# Fitting a nanobody to a DUF5615 family PIN-like protein

A binder at this site has to cover a patchwork of chemistries. Small nonpolar side chains lie along a helical face among polar and acidic ones, and the neighbouring strand and loops mix hydrophobic groups with arginines and backbone hydrogen-bonding groups. The problem is to bury the nonpolar surface while leaving the polar groups suitable partners.

The target is a DUF5615 family PIN-like protein from Anaerolineae, possibly a single domain of it, and the binder is a nanobody (VHH). All structures and outcomes here come from computation, so beneficial, neutral and deleterious describe predictions and not measured affinities.

Target sequence: MSKVKILLDEDVWVGLAEALRENGYDAISVRALNRMGFSDEEQMAFATADNRTILTHNIQDFAPMVADYFERGIPNSGVIVARQFDKGTLLRRTLTLLKSVTSEEMANTLRFV

Starting nanobody: QVQLVESGGGLVQPGGSLRLSCAASRSISGFIFVGWYRQAPGKERESVASHTIGEGANYADSVKGRFTISRDNAKNTVYLQMNSLKPEDTAVYYCTTWDDDRNRGSWGQGTQVTVSS

Computed backbone of the complex, before any changes:
């Protein structure tokens, strides 16, 4: 049972990646990887290849994608959707979820914080 | 397993109105996310309107001020009210949901909307 590895979507505060790393999680941002401007499908494929759960604020693009992938049998490493919180609340709620799930449990699904 | 059935599509003249319904096979109170998407022939499916509990509604720029998404929990139905319809609104309209309680999303089969003289 593995800890979740995280890829932050471009709409997420970049500093969350560092804060998650300080708390023992493998987290990187698409901004730090210079991957801004790729489609959501391309980012999902990249995240899945590296066994990373995407963390995003963009439920409208990712919830239907995960539902579609599930119906079509296309594997993915999961998505976490966060509301627009202040930075402290975002970190706290994200850590609460990450402590409760494994990377295997995040596969092919979406969780909301 | 939740089933989603869209209805209310049809042929309408430019400037007209339609109300689309997406009836769910069970309670929608646990659906954190509901959305309407459309696909015109030869085009990719695109977001039209969505509603997220705690965040509110979101609309594509092309439909803002003309379309309204809503829910009726008592009827287990999501609606899309479509006003001031234009020929470019012609598409198959799909509803989609994410049920946080069951951690699962679903798509409907679609309903055709045709806006033509």
């Amino acid at each position: 049972m593995s800890k979740v590895k995280i890829l932050l979507d471009e709409d997420v505060w970049v500093g969350l990646a560092e804060a998650l790393r300080e708390n023992g999680y493998d987290a990187i941002s698409v901004r730090a990887l210079n991957r801004m401007g790729f489609s959501d499908e391309e980012q999902m494929a990249f995240a899945t290849a590296d066994n990373r759960t995407i963390l995003t604020h963009n439920i409208q693009d990712f919830a239907p994608m995960v539902a579609d992938y599930f119906e079509r049998g296309i594997p993915n490493s999961g998505v976490i959707v966060a509301r627009q919180f202040d930075k402290g609340t975002l970190l706290r709620r994200t850590l609460t979820l990450l402590k409760s799930v494994t990377s295997e449990e995040m596969a092919n699904t979406l969780r909301f914080v | 397993q939740v089933q989603l059935v869209e209805s209310g599509g049809g042929l309408v003249q430019p400037g007209g109105s339609l109300r689309l319904s997406c009836a769910a096979s069970r309670s929608i109170s646990g659906f954190i996310f509901v959305g309407w998407y459309r696909q015109a022939p030869g085009k990719e499916r695109e977001s039209v309107a969505s509603h997220t509990i705690g965040e509110g509604a979101n609309y594509a720029d092309s439909v803002k001020g003309r379309f309204t998404i809503s829910r009726d929990n008592a009827k287990n139905t999501v609606y899309l009210q479509m006003n001031s319809l234009k020929p470019e609104d012609t598409a198959v309209y799909y509803c989609t949901t994410w049920d946080d309680d069951r951690n699962r999303g679903s798509w409907g089969q679609g309903t055709q909307v045709t806006v033509s003289s």

Residues are numbered sequentially along each chain, without an antibody numbering scheme. In the starting model, the nanobody's F33, Y37 and W107 lie along the target's helical face, which runs from I59 to E71. The nanobody's W98 reaches from that face to the target's T109 and L110. Each variant carries one new nanobody mutation and is compared with the current lead, initially the starting design.

## F33M

The nanobody's F33, in CDR1, rests against I59, Q60, A63 and P64 on the target's helical face. Replacing it with methionine is predicted to be deleterious. M33 keeps only I59 and P64, and several contacts elsewhere lapse, including the backbone hydrogen bond from the binder's N103 to the target's T109. A flexible chain probably covers this patch less completely than a flat ring.

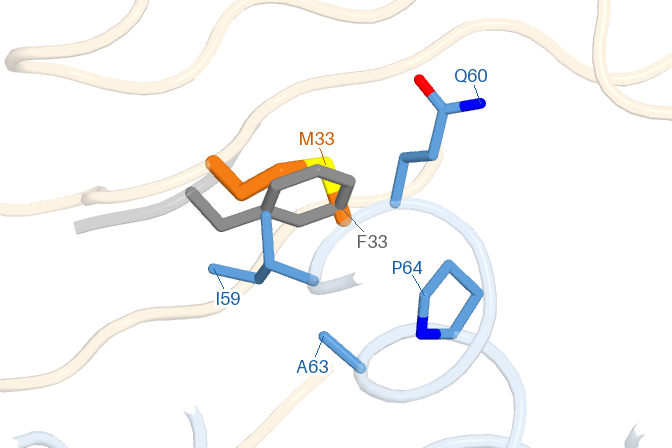
F33M beside target residues I59, Q60, A63 and P64, with the old side chain in gray, the new one in orange and the target's residues in blue. The close-ups each come from a single predicted structure, whose polar contacts are dashed; the text goes by what most predictions agree on, which may be fewer bonds.

## W98Y

In CDR3, W98 spans the target's A63, V66, A67, T109 and L110. Tyrosine at this position is predicted to be deleterious. Y98 forms a hydrogen bond to the target's L110 backbone but packs against only A63 and L110, and the binder's W107 loses touch with the target's A67. The new bond apparently cannot repay the loss of tryptophan's broad double ring.

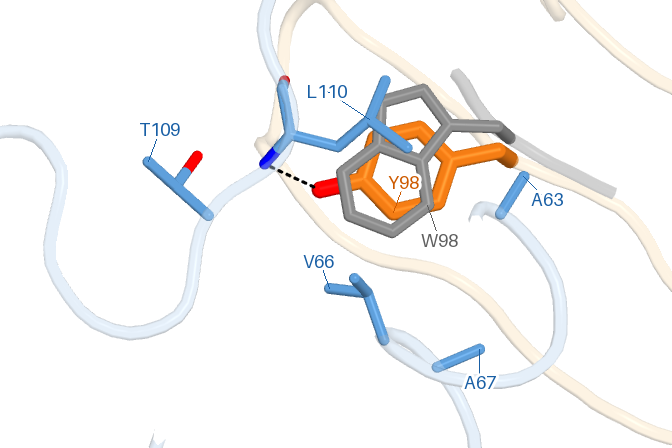
W98Y with target residues A63, V66, A67, T109 and L110.

## W98F

This variant puts phenylalanine in place of the same tryptophan, which links the target's helix to its L110. The prediction is strongly deleterious. F98 contacts the target's L110 and F112 and gives up the helix altogether, while the binder's N103 shifts toward the target's L110 and R111. Both smaller rings seem too short to span the gap, and phenylalanine also lacks a hydrogen-bond donor, which may explain its larger penalty.

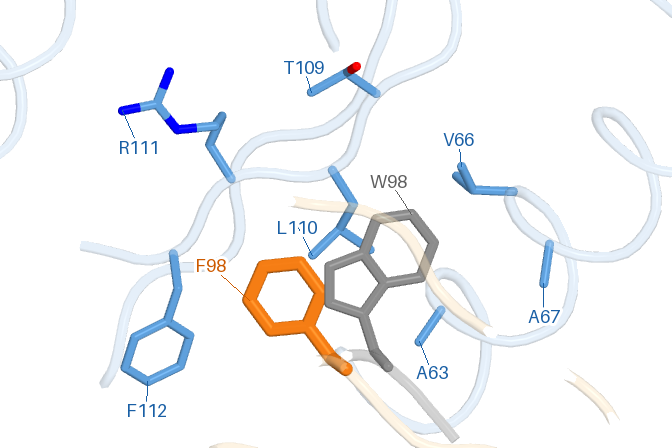
W98F with target residues A63, V66, A67, T109, L110, R111 and F112.

## E55K

The CDR2 residue E55 lies against the target's R83 and hydrogen-bonds to the backbone of Q84. Reversing its charge with lysine is predicted to be deleterious. K55 loses both interactions and merely grazes the target's H57 and I59. Repulsion from the positively charged R83 is a plausible cause.

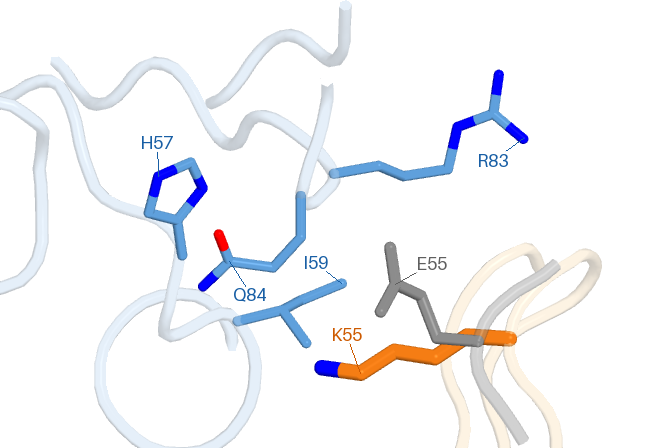
E55K with target residues H57, I59, R83 and Q84.

## E55Q

Glutamine keeps the shape of E55, the partner of the target's R83 and Q84, but removes its charge. This mutation is predicted to be neutral, although Q55 only brushes R83 and the bond to Q84 is gone. The glutamate's contacts thus appear dispensable, which suggests that lysine's penalty comes from what it introduces. The starting design remains the current lead.

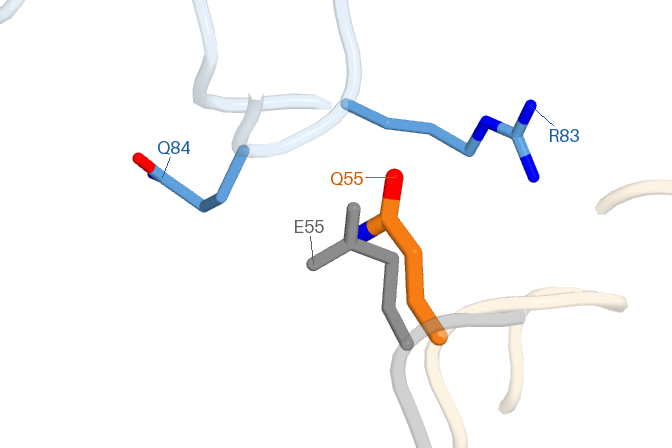
E55Q with target residues R83 and Q84.

## S50P

S50, in CDR2, makes only marginal contact with the target's Q60. A proline here is predicted to be beneficial, and the variant becomes the current lead. P50 packs against Q60, even as the binder's E55 loses its packing with the target's R83 and the binder's N103 keeps only its backbone bond to the target's T109. The proline ring probably supplies a better packing surface, and it may also restrain the CDR2 backbone.

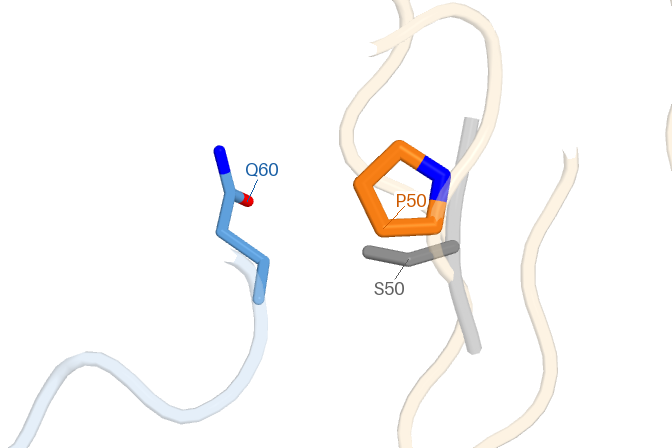
S50P with target residue Q60.

## I53Q

In the current lead, the backbone of the CDR2 residue I53 hydrogen-bonds to the target's R83. Exchanging isoleucine for glutamine is predicted to be neutral. Q53 has no persistent contact with the target, so that bond seems to contribute little.

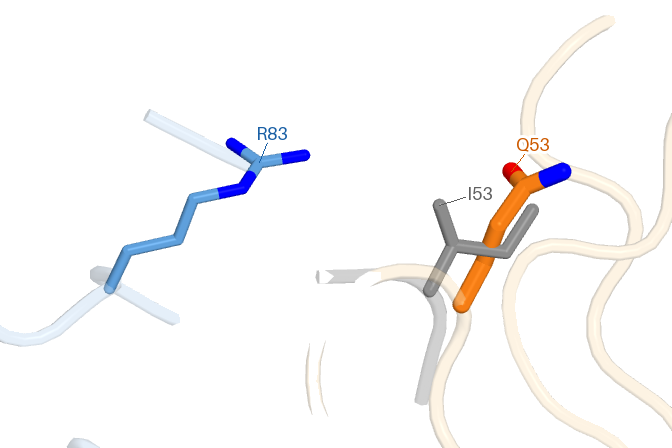
I53Q with target residue R83.

## I53V

Valine shortens the same isoleucine, whose backbone meets the target's R83, by one carbon. The predicted effect is neutral. V53 barely reaches R83. With both a polar and a smaller nonpolar residue tolerated, this position looks peripheral, and the current lead keeps I53.

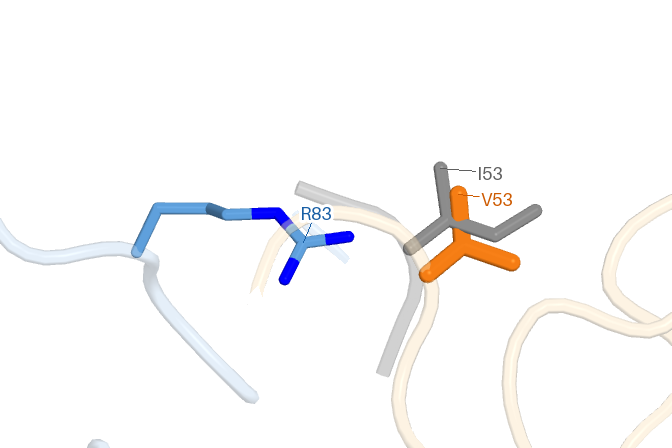
I53V with target residue R83.

## G105F

G105, in CDR3, skims the target's A67 and E71. Adding a phenylalanine side chain is predicted to be strongly deleterious. The variant has no reliably modelled placement on the target, so its contacts cannot be interpreted. There may be no room for a ring so near the helix, or the loop may need a backbone shape that favors glycine.

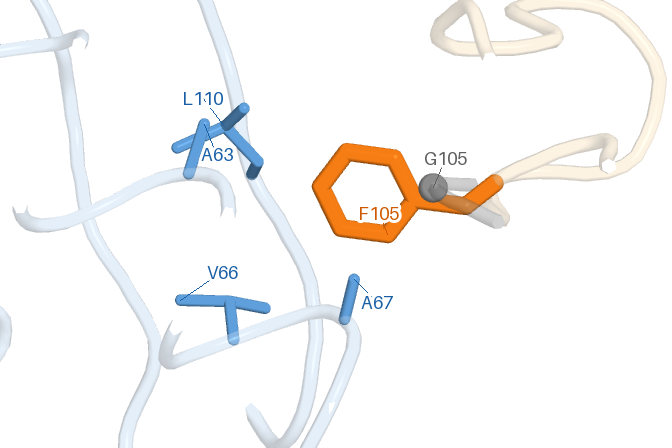
G105F with target residues A63, V66, A67 and L110.

## R104H

The neighbouring CDR3 residue, R104, lies against the target's F70. Histidine in its place is predicted to be deleterious. H104 still packs against F70, so the contacts alone do not explain the result. Arginine's longer reach or its positive charge may suit this aromatic partner better.

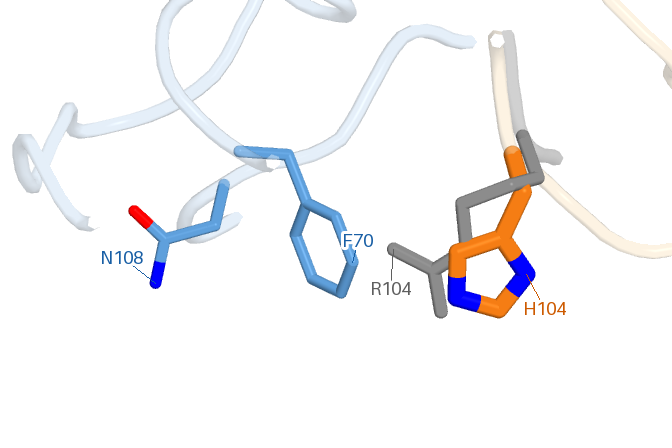
R104H with target residues F70 and N108.

## I32W

I32, in CDR1, contacts F112 on the target's strand. Enlarging it to tryptophan is predicted to be strongly deleterious. W32 touches more of the target, reaching I59, V81 and R83 as well as F112, and new hydrogen bonds appear in CDR3. However, the binder's F33, T96 and W98 lose contact with the target's Q60, P64 and A63, respectively. The bulky ring probably levers the nanobody away from the helix, showing how added contacts can come at the expense of more useful ones.

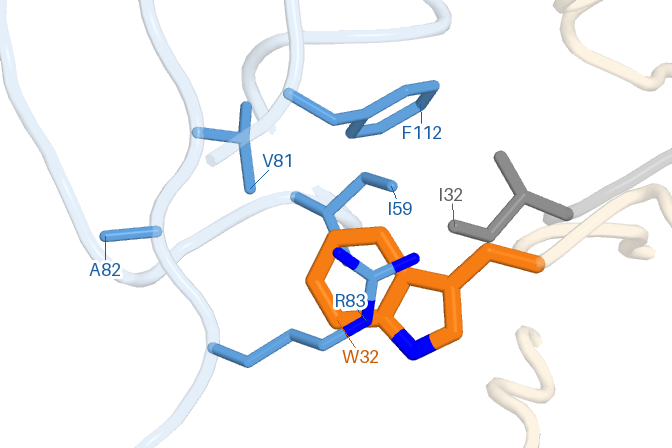
I32W with target residues I59, V81, A82, R83 and F112.

## G105N

Asparagine, a modest polar residue, now replaces the glycine that passes close to the target's A67 and E71. This mutation is predicted to be strongly deleterious, and the model settles on no dependable binding arrangement. Two very different side chains give the same result, which points to a need for glycine's small size or backbone freedom.

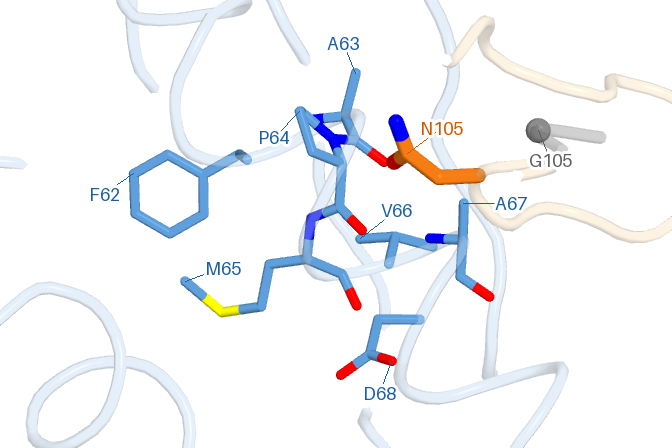
G105N laid onto the earlier design's pose, with target residues F62 through D68, including A63 and A67.

## F33I

This variant exchanges the ring of F33, which covers the target's I59, Q60, A63 and P64, for a branched aliphatic chain. A strongly deleterious effect is predicted, and the nanobody can no longer be placed with confidence. Isoleucine and methionine are both hydrophobic, so the patch seems to need phenylalanine's shape as well as its nonpolar character.

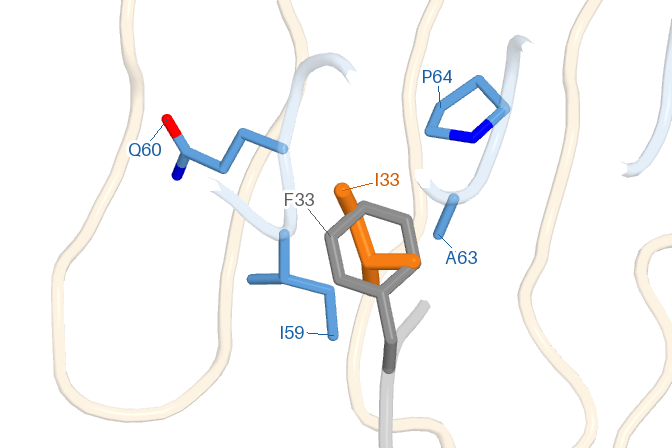
F33I with target residues I59, Q60, A63 and P64.

## N103H

In the current lead, the CDR3 residue N103 engages the target only through a backbone hydrogen bond to T109. Mutation to histidine is predicted to be strongly beneficial. H103 retains that bond, and it both packs against and hydrogen-bonds to the target's R111. The binder's W98 also gains a hydrogen bond to the target's L110 backbone. An uncharged imidazole can offer arginine a flat surface and an acceptor nitrogen, which probably helps seat CDR3 along the strand. This variant, carrying S50P and N103H, becomes the current lead.

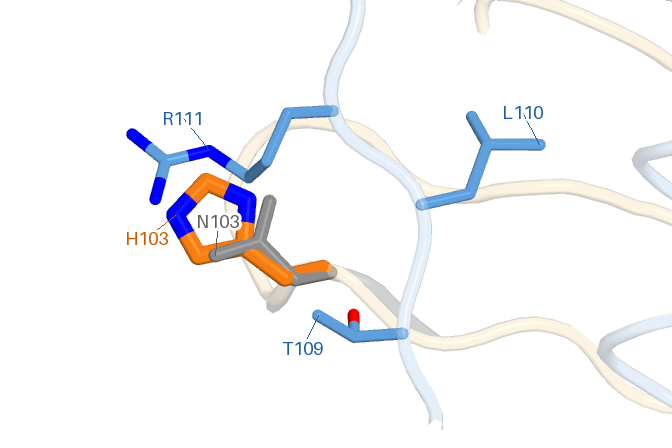
N103H with target residues T109, L110 and R111.

## S106H

S106, in CDR3, lightly touches the target's A67 and E71. Histidine here is predicted to be neutral. H106 makes the same faint contacts, so its side chain probably points mostly toward solvent. The current lead keeps the serine.

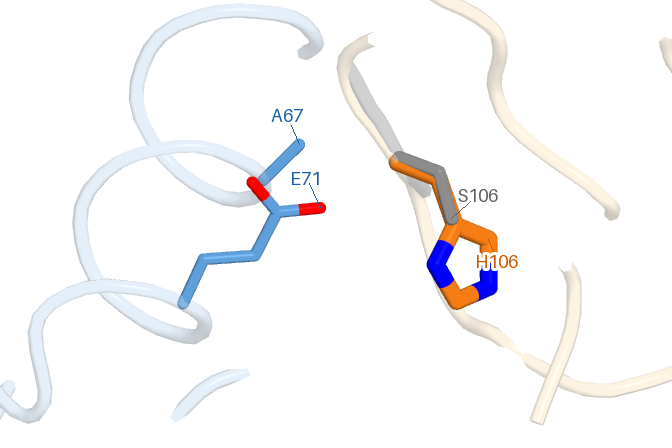
S106H with target residues A67 and E71.

## R104H alongside S50P and N103H

With H103 beside it, the binder's R104 lies against the target's F70 and also hydrogen-bonds to the backbone of N108. In this setting, histidine is predicted to be deleterious. H104 holds no lasting contact with the target. The penalty in both backgrounds suggests that the shorter ring cannot match arginine's reach.

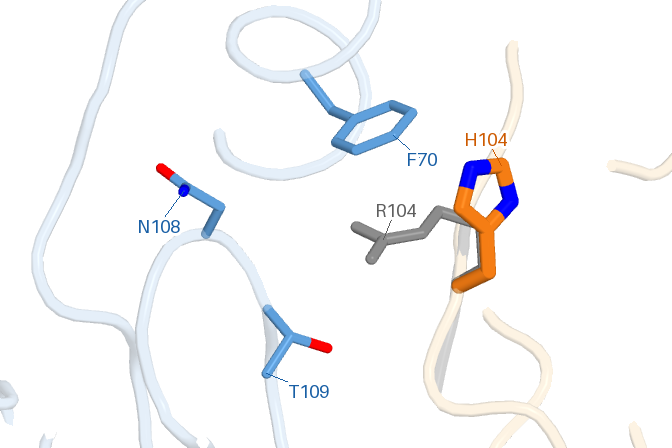
R104H with target residues F70, N108 and T109.

## F33N

Asparagine puts a small amide where the binder's F33 covers the target's I59, Q60, A63 and P64. The mutation is predicted to be strongly deleterious, and the modelled complex is too uncertain to show new contacts. A short polar side chain would probably leave this largely nonpolar patch poorly covered, in keeping with the other losses of the ring.

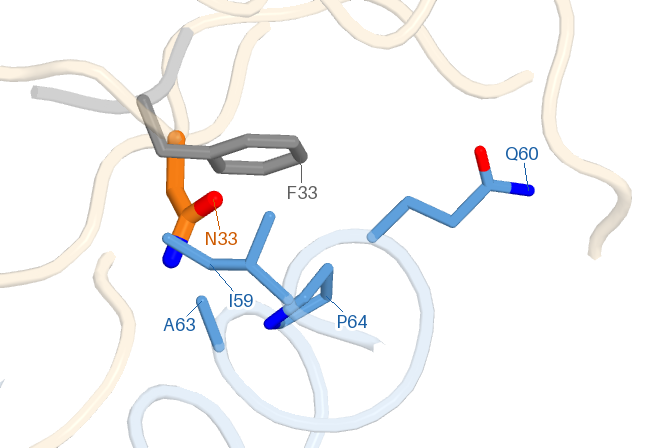
F33N laid onto the earlier design's pose, with target residues I59, Q60, A63 and P64.

## T52R

T52, in CDR2, sits against the target's I59. The change to arginine is predicted to be deleterious. R52 keeps I59 and extends to the target's R83, bringing like charges close together. The binder's E55 gains a salt bridge with R83, and its W98 gains contact with the target's F112, but these apparently do not offset the repulsion.

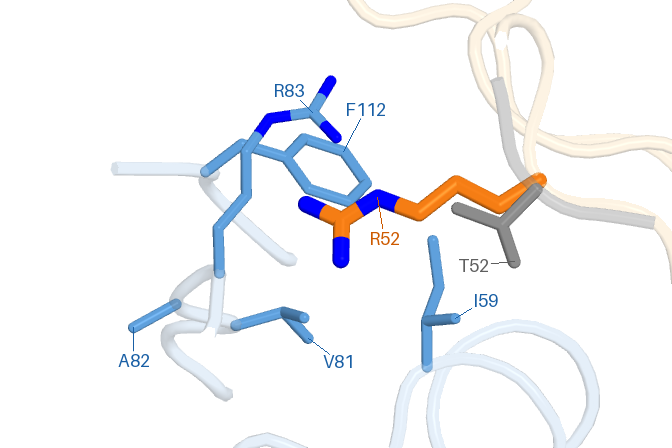
T52R with target residues I59, V81, A82, R83 and F112.

## The design carrying S50P and N103H

The best design overall combines S50P and N103H. It is predicted to be a large improvement on the start, and its interface is modelled with confidence.

Final nanobody: QVQLVESGGGLVQPGGSLRLSCAASRSISGFIFVGWYRQAPGKERESVAPHTIGEGANYADSVKGRFTISRDNAKNTVYLQMNSLKPEDTAVYYCTTWDDDRHRGSWGQGTQVTVSS

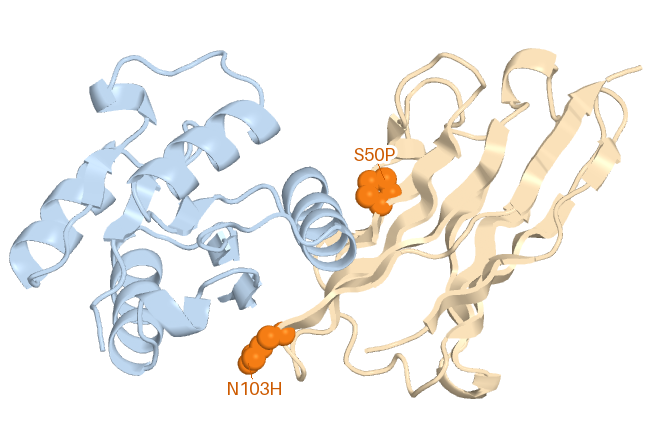
The final complex, with the target in pale blue, the nanobody in pale orange and the side chains that differ from the start as orange spheres.

## What this target wants from a binder

The predictions favor broad aromatic surfaces against the target's helical face. Phenylalanine at binder position 33 covers the target's I59, Q60, A63 and P64, while tryptophan at 98 bridges from the helix to the target's L110. The binder's Y37 and W107 add packing and hydrogen bonds to the helix backbone, although no variant tests them.

Around this core, the predictions favor proline at binder position 50 against the target's Q60, histidine at 103 against the target's R111, and arginine at 104 reaching the target's F70 and N108. Binder positions 53 and 106 tolerate the changes tried, and 55 accepts glutamate or glutamine.

The changes to avoid, on these predictions, are nonaromatic residues at binder position 33, smaller rings at 98, a side chain in place of G105, tryptophan's bulk at 32, and positive charge at 52 or 55 near the target's R83. An added contact appears most useful when it leaves the packing on the helix intact.